Q: What is the starting design, and how does it sit on its target, a translation elongation factor EFTu-like domain-containing protein?

The target sequence, possibly a single domain: MYSIIYNAINEVKDAMEGMLAPTVQEVVVANAEVRIVFNITKVGTIAGCMVTDGSFTRRTRVRVVRDGIVVHTGEIQDLKRFKDDVSEVRQGYECGISIKNFNELQEGDNIEGFEEKEIKRTL

The starting minibinder, 90 residues long: MSPDERRLRAAIERLVRAGVEAGLSDEVDEREMRASVRVARAAGVPPEIELVLQATSGMIVEAYPDDTVDEVVEKFADTVEGSVRRRRRR

In silico complex, binder last:
Amino acid sequence: MYSIIYNAINEVKDAMEGMLAPTVQEVVVANAEVRIVFNITKVGTIAGCMVTDGSFTRRTRVRVVRDGIVVHTGEIQDLKRFKDDVSEVRQGYECGISIKNFNELQEGDNIEGFEEKEIKRTL
Amino acid sequence: MSPDERRLRAAIERLVRAGVEAGLSDEVDEREMRASVRVARAAGVPPEIELVLQATSGMIVEAYPDDTVDEVVEKFADTVEGSVRRRRRR
């Protein structure tokens, strides 16, 4: 497909988009499988996980997916490998994850890391 | 309790203890860590559980700051044994 016409249309859309509120999209950046769960009465739930795709940081926002259904959306409370507080855990590595205000993780859950990207609305 | 169940429990306790002690120390006893993993494999602990357990041991230690190592080992061994049994039924 070729067209100076497509370029002109895009230029008009760009100008009009400057007048619109931005659209936010979520982009999946990581996945981890919950392999073991420790339920601790006074503290909550700590999950032993394997990162299966992408990478997690302590600031990565997360969804808990169970049987294809999002059961929780939230934030990571702690991310560790052994005793170390780590800034990043990449695919192929194990880690401990706890999720703020969510204490119902189960073995087999998937923790999906996502980012919100601001994308200009298009017409 | 059968001899196999006693061996499984002992292997789990050794693995958990190695993890807890690594979480409490500035130095990891790599020889004991490897031995605990080897014994756990021989006793039938699934490989993924033993590696993930060792990766999470620091968070577990912080969750029980007032407990002794023995108390932490007891609590976590129950959980790990339950997970091993569930995986065997899958």
């Amino acid at each position: 497909m070729y067209s100076i016409i497509y370029n002109a249309i895009n230029e008009v859309k760009d100008a009009m988009e400057g007048m619109l509120a931005p659209t936010v999209q979520e982009v999946v950046v990581a996945n981890a499988e919950v392999r073991i769960v420790f339920n601790i009465t006074k503290v909550g739930t700590i999950a032993g996980c394997m990162v299966t795709d992408g990478s997690f940081t302590r600031r990565t926002r997360v969804r808990v997916v169970r049987d294809g259904i999002v059961v929780h959306t939230g934030e990571i409370q702690d991310l560790k490998r052994f005793k170390d507080d780590v800034s990043e855990v990449r695919q192929g590595y194990e880690c401990g994850i706890s999720i703020k205000n969510f204490n119902e993780l189960q073995e087999g859950d998937n923790i999906e890391g996502f980012e919100e990207k601001e994308i200009k609305r298009t017409l | 309790m059968s001899p196999d169940e006693r061996r499984l429990r002992a292997a789990i306790e050794r693995l958990v203890r190695a993890g807890v002690e690594a979480g409490l120390s500035d130095e990891v006893d790599e020889r004991e860590m490897r031995a605990s993993v080897r014994v756990a494999r021989a006793a039938g602990v699934p490989p993924e559980i033993e590696l993930v357990l060792q990766a999470t041991s620091g968070m577990i230690v912080e969750a029980y700051p007032d407990d002794t190592v023995d108390e932490v080992v007891e609590k976590f061994a129950d959980t790990v044994e339950g997970s091993v049994r569930r995986r065997r039924r899958r």

A: The structures and outcomes described here all come from computer prediction, with no measurement of binding. The binder lays its third and fourth helices across the target's strands. Binder Leu53, Ile60, Phe76, Thr79 and Val80 gather around target Phe38, while binder Ala55 makes a backbone-to-backbone hydrogen bond with Phe82 in a target loop. Salt bridges join binder Glu62 to target Lys80, and binder Arg86 and Arg90 to target Glu107.

Q: The first trial puts p.Ala63Leu into the binder's third helix. What happens?

A: It is predicted to weaken binding. Alanine fits against target Ile40 and Val43, whereas leucine keeps only Ile40. The spot is hydrophobic, but it may have too little room for a larger side chain. The starting design stays.

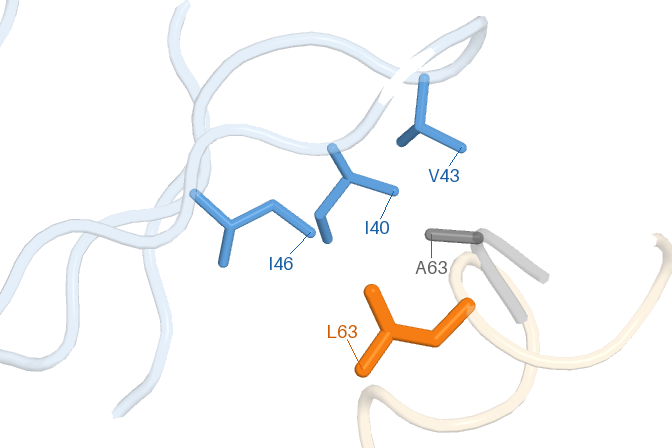
Binder p.Ala63Leu beside target Ile40, Val43 and Ile46, with the old side chain gray, the new one orange and target residues blue. In every panel, a dashed line is a polar contact in that particular model; only those that persist from model to model count as bonds in the text.

Q: What about p.Thr56Met with p.Gly58Asp, in the same helix?

A: The pair comes out level in the prediction and is not kept. Methionine trades threonine's contact with target Gly96 for Phe38, Ile46, Ala47 and Gly48. Aspartate forms a salt bridge with target Lys80, which glycine only grazed. Extra contacts do not necessarily make a better design.

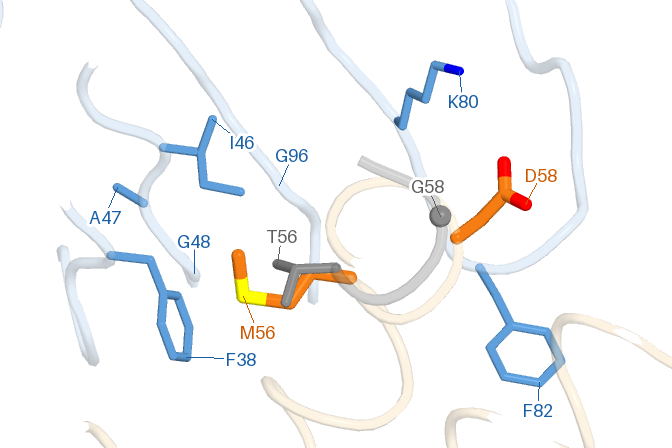
Binder p.Thr56Met and p.Gly58Asp, with target residues including Phe38, Ile46 and Lys80.

Q: And p.Met33Arg, in the second helix?

A: Predicted binding is about the same, so methionine stays. It only brushes target Phe82, and arginine finds no lasting partner on the target, which suggests a peripheral position.

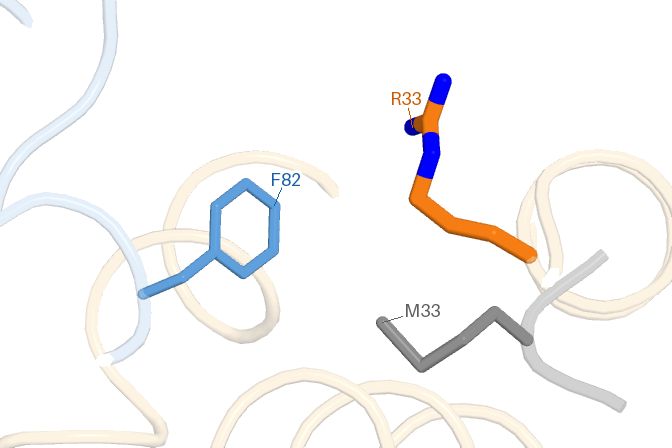
Binder p.Met33Arg, shown with target Phe82.

Q: How do p.Glu62Pro and p.Val80Trp fare together?

A: They are expected to hurt a great deal. Proline loses the salt bridge to target Lys80 and, lacking a backbone amide hydrogen, may disturb the third helix. Tryptophan, in the fourth helix, meets target Ile36 and Phe38 as valine did, but with much more bulk. Either could be responsible.

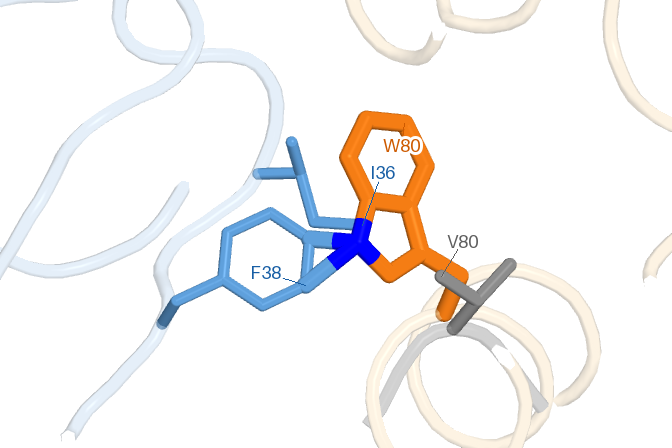
Binder p.Val80Trp beside target Ile36 and Phe38.

Q: What comes of p.Glu48Ser with p.Ile60Arg, both in the third helix?

A: This variant comes out far behind in the prediction. Beforehand, binder Glu48 rests against target Arg35, and binder Ile60 against target Phe38. The variant cannot be placed reliably, so its contacts are unknown. Burying a charge in a hydrophobic patch is a plausible cause, though the trial does not isolate it.

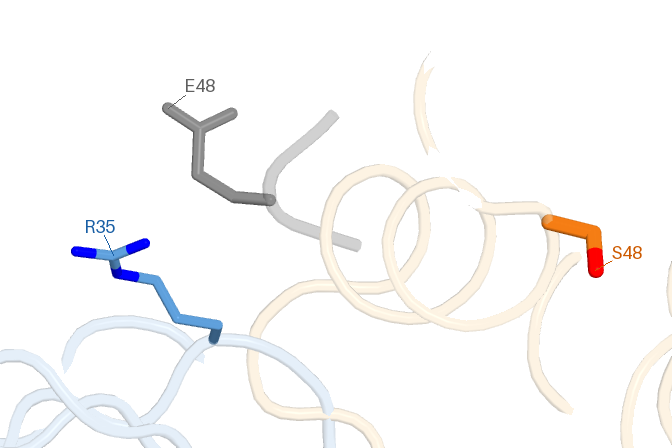
Binder p.Glu48Ser near target Arg35, with the variant laid onto the earlier design's pose.

Q: What if p.Thr56Ile is paired with p.Ile60Val?

A: Little change in binding is predicted, and neither is kept. Isoleucine retains threonine's contact with target Gly96 and adds Phe38, Ile46, Ala47 and Gly48. Binder Val60 still reaches target Phe38, so a shorter hydrophobic side chain seems acceptable there.

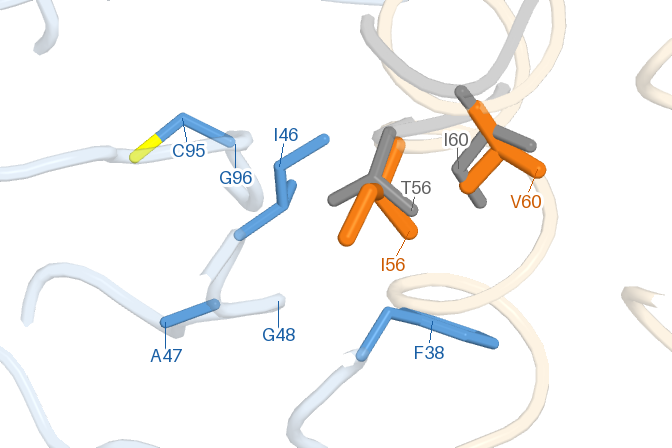
Binder p.Thr56Ile and p.Ile60Val, with target residues including Phe38, Ile46 and Gly96.

Q: And p.Glu48Arg with p.Ala55Ile?

A: Together they are predicted to weaken binding sharply, and no dependable bound arrangement emerges. Arginine would put a positive charge beside target Arg35. Isoleucine would add a branched side chain where alanine lies against target Glu94 and bonds to the backbone of target Phe82. Repulsion, crowding or both may be at work.

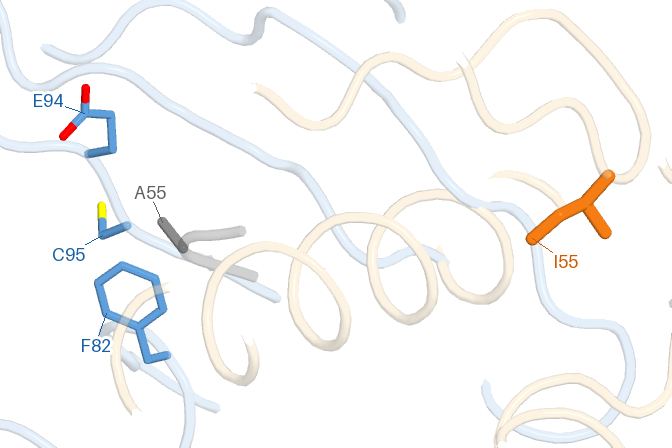
Binder p.Ala55Ile near target Phe82, Glu94 and Cys95, with the variant laid onto the earlier design's pose.

Q: What do p.Asp26Gly, in a loop, and p.Leu51Gly, in the third helix, do?

A: They are expected to help, and this becomes the best design so far. Binder position 26 only skims target Lys83 either way, and position 51 gives up most of its contact with target Glu94. Elsewhere, binder Ala55 gains target Cys95 and binder Gly58 gains a backbone hydrogen bond with target Phe82, while binder Ser25 loses its bond to target Lys83. Removing side chains may let the helix settle differently, but neither substitution can be credited alone.

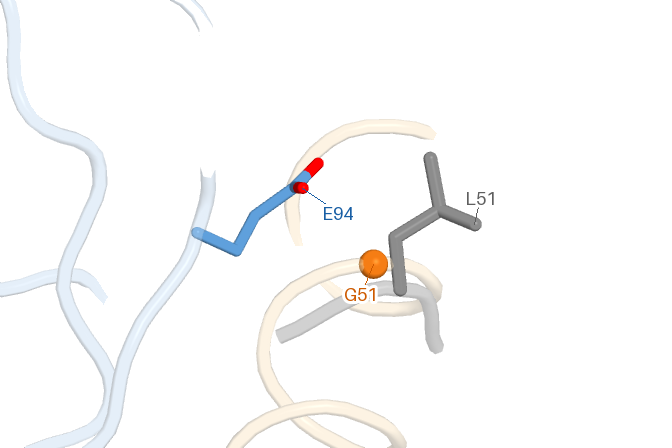
Binder p.Leu51Gly beside target Glu94.

Q: With both glycines carried forward, what about p.Arg87Tyr and p.Arg90Tyr at the binder's C-terminal end?

A: The prediction puts them behind. Binder Arg87 loses its hydrogen bond to the backbone of target Arg35, and binder Arg90 its faint contact with target Glu107. Neither tyrosine engages the target steadily. Flexible, positive side chains probably suit this acidic spot better.

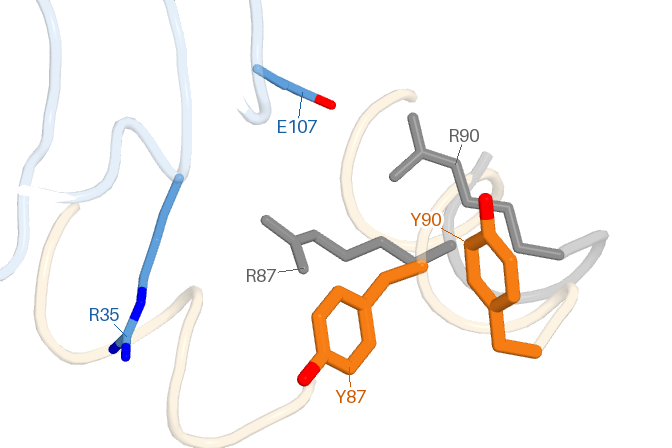
Binder p.Arg87Tyr and p.Arg90Tyr, shown with target Arg35 and Glu107.

Q: What does p.Glu48Ala do by itself?

A: It is expected neither to help nor to hurt, and glutamate stays. Alanine still lies against target Arg35, so the negative charge appears dispensable.

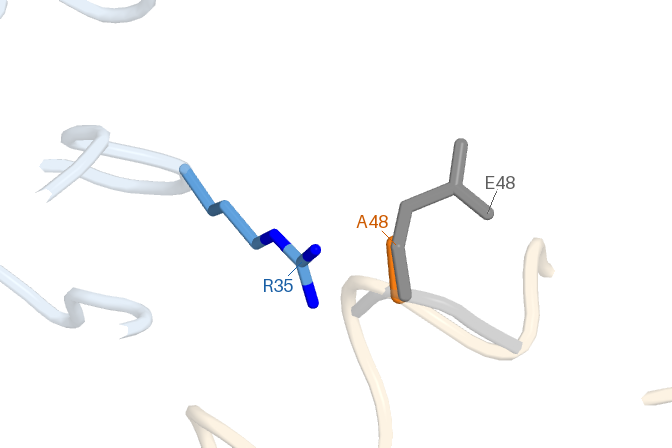
Binder p.Glu48Ala beside target Arg35.

Q: How about p.Val52Leu with p.Thr56His, a turn apart on the third helix?

A: Much weaker binding is predicted. Leucine keeps valine's target partners, Arg35, Ile36, Gly48, Cys49 and Glu94. Histidine presses against target Phe38 and Gly48, which threonine touched only lightly, and binder Ala55 loses target Cys95. Since larger residues at binder position 56 were tolerated earlier, histidine's polar ring or leucine's shape may matter more than size alone.

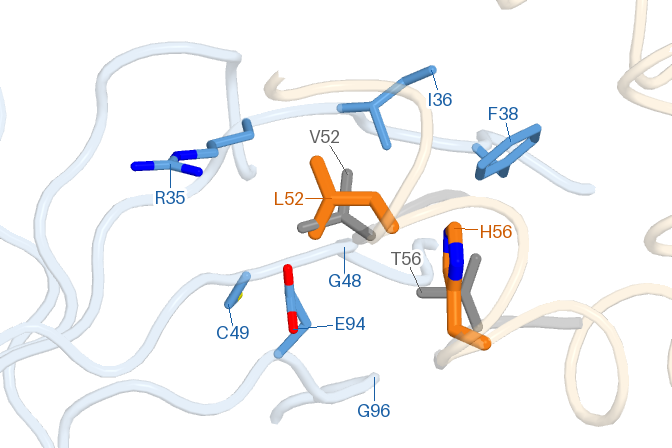
Binder p.Val52Leu and p.Thr56His, with target residues including Arg35, Phe38, Gly48 and Glu94.

Q: And p.Glu62Pro, this time with p.Thr79Asn?

A: That pair is expected to hurt badly. The salt bridge to target Lys80 disappears again. In the fourth helix, asparagine keeps target Phe38 and swaps contact with Ile36 for a hydrogen bond to the backbone of target Val37. Both proline variants fall far behind, which casts suspicion on proline, although it is never tried alone.

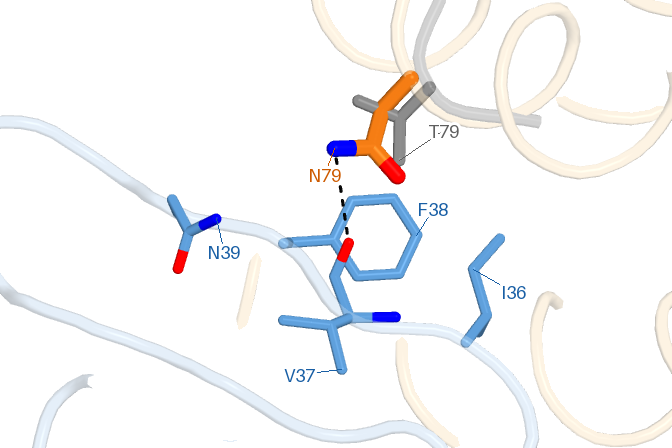
Binder p.Thr79Asn beside target Ile36, Val37, Phe38 and Asn39.

Q: What follows from p.Gly23Ala, in the first helix, and p.Gln54Phe, in the third?

A: They are predicted to strengthen binding, and both join the best design so far. Glycine hardly reached target Lys83, whereas alanine sits against target Phe82, as neighbouring binder Ala22 now does. Phenylalanine meets that ring in place of glutamine. A more hydrophobic pocket around target Phe82 may outweigh the loss of its backbone bond to binder Gly58.

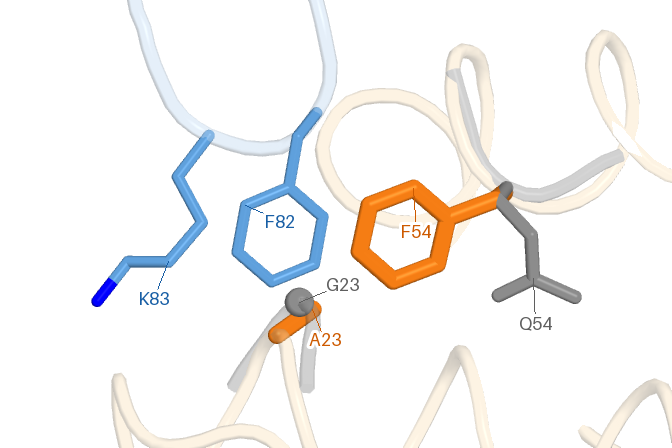
Binder p.Gly23Ala and p.Gln54Phe, shown with target Phe82 and Lys83.

Q: From there, what about reverting with p.Ala23Gly while adding p.Ala63Asp?

A: The result comes out far behind in the prediction. Binder positions 23 and 54 both lose target Phe82, though the glycine makes a backbone hydrogen bond to target Lys83. Aspartate keeps alanine's contacts with target Ile40 and Val43, placing a charge against hydrophobic side chains. Both changes could contribute.

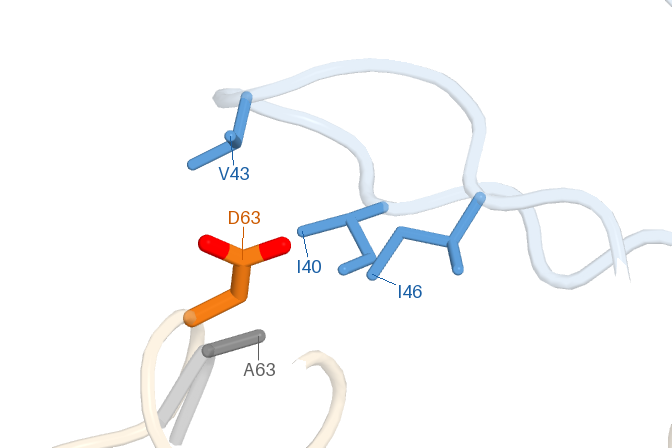
Binder p.Ala63Asp beside target Ile40, Val43 and Ile46.

Q: How does p.Gly19Met, in the first helix, fare?

A: It comes out ahead in the prediction and is carried forward. Both residues make only glancing contact with target Phe82, and some binder contacts with target Arg35 and Ile36 are lost, so the contacts do not explain the gain. Methionine favors helices more than glycine does and may steady the binder itself.

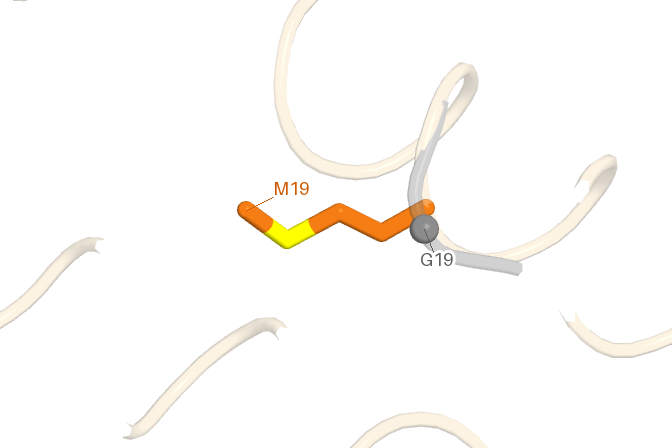
Binder p.Gly19Met, with no target residue close enough to be drawn.

Q: What about p.Ile60Val with p.Lys75Arg?

A: Predicted binding holds roughly steady, and neither is adopted. Valine again preserves the contact with target Phe38. Binder position 75, in the fourth helix, has no persistent target contact as either lysine or arginine.

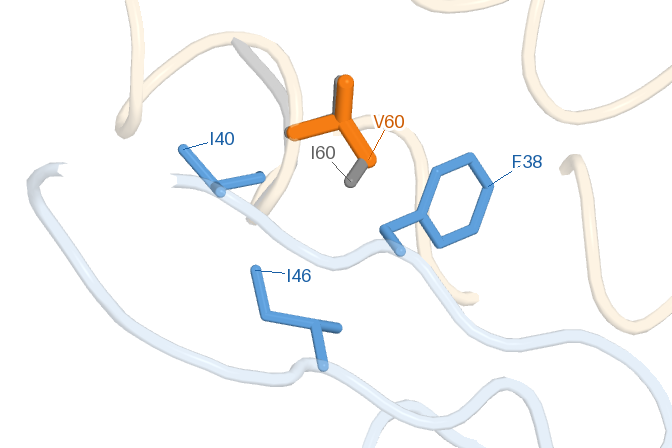
Binder p.Ile60Val beside target Phe38, Ile40 and Ile46.

Q: And p.Ala23Gln with p.Glu48Trp?

A: These are expected to hurt. Glutamine lies against target Phe82 and Lys83 but lacks the backbone hydrogen bond to Lys83 that alanine makes in the best design so far. Tryptophan keeps the backbone bond to target Arg35 and also leans on that residue. Either larger side chain may fit awkwardly.

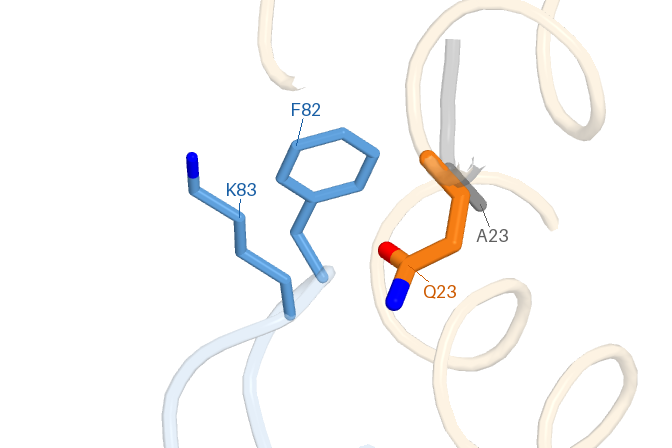
Binder p.Ala23Gln beside target Phe82 and Lys83.

Q: What does p.Ser83Asn do in the fourth helix?

A: It comes out about even in the prediction, so serine stays. Asparagine keeps the contact with target Ile36 and the hydrogen bond to target Glu107, and adds a bond to the backbone of target Arg35. Binder Arg90 loses its salt bridge to target Glu107, perhaps offsetting that gain.

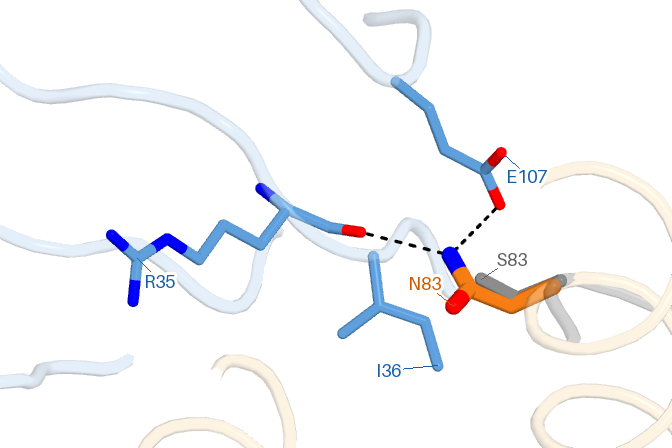
Binder p.Ser83Asn beside target Arg35, Ile36 and Glu107.

Q: Which design ranks best overall?

A: The one carrying p.Gly19Met, p.Gly23Ala, p.Asp26Gly, p.Leu51Gly and p.Gln54Phe. It comes out far ahead of the start in the prediction, with a confidently modelled interface.

Its sequence: MSPDERRLRAAIERLVRAMVEAALSGEVDEREMRASVRVARAAGVPPEIEGVLFATSGMIVEAYPDDTVDEVVEKFADTVEGSVRRRRRR

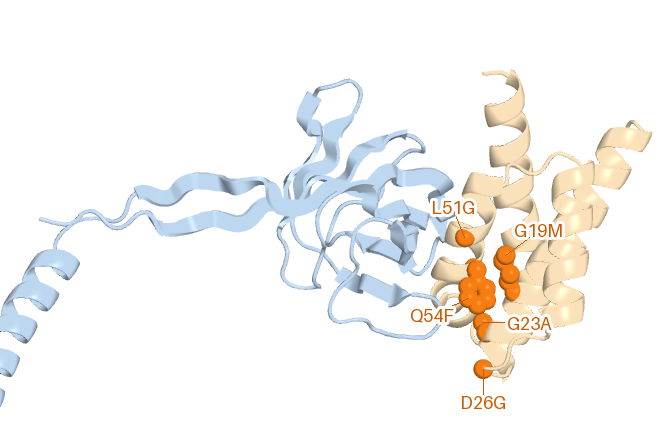
The whole final complex, with the target pale blue, the binder pale orange and side chains that differ from the start as orange spheres.

Q: What does this target want from a binder?

A: The predictions favor hydrophobic cover for two target rings. Target Phe82 takes binder Ala22, Ala23 and Phe54, plus a backbone hydrogen bond with binder Ala55. Target Phe38 takes binder Phe76, Thr79 and isoleucine or valine at position 60. Where the third helix lies against the strands, they favor compact binder residues: Val52, Ala55 and Ala63. At the margins, they favor binder Met19 and the pair Gly26 and Gly51.

Polar contacts complete the modelled interface. Binder Glu62 pairs with target Lys80, and binder Ser83, Arg86, Arg87 and Arg90 surround target Glu107.

The predictions disfavor leucine at binder position 63. With less certainty, because the substitutions came in pairs, they also argue against proline at binder position 62, charge at 60 or 63, extra bulk at 23, 52, 55 or 80, histidine at 56, and tyrosines in place of the arginines at 87 and 90.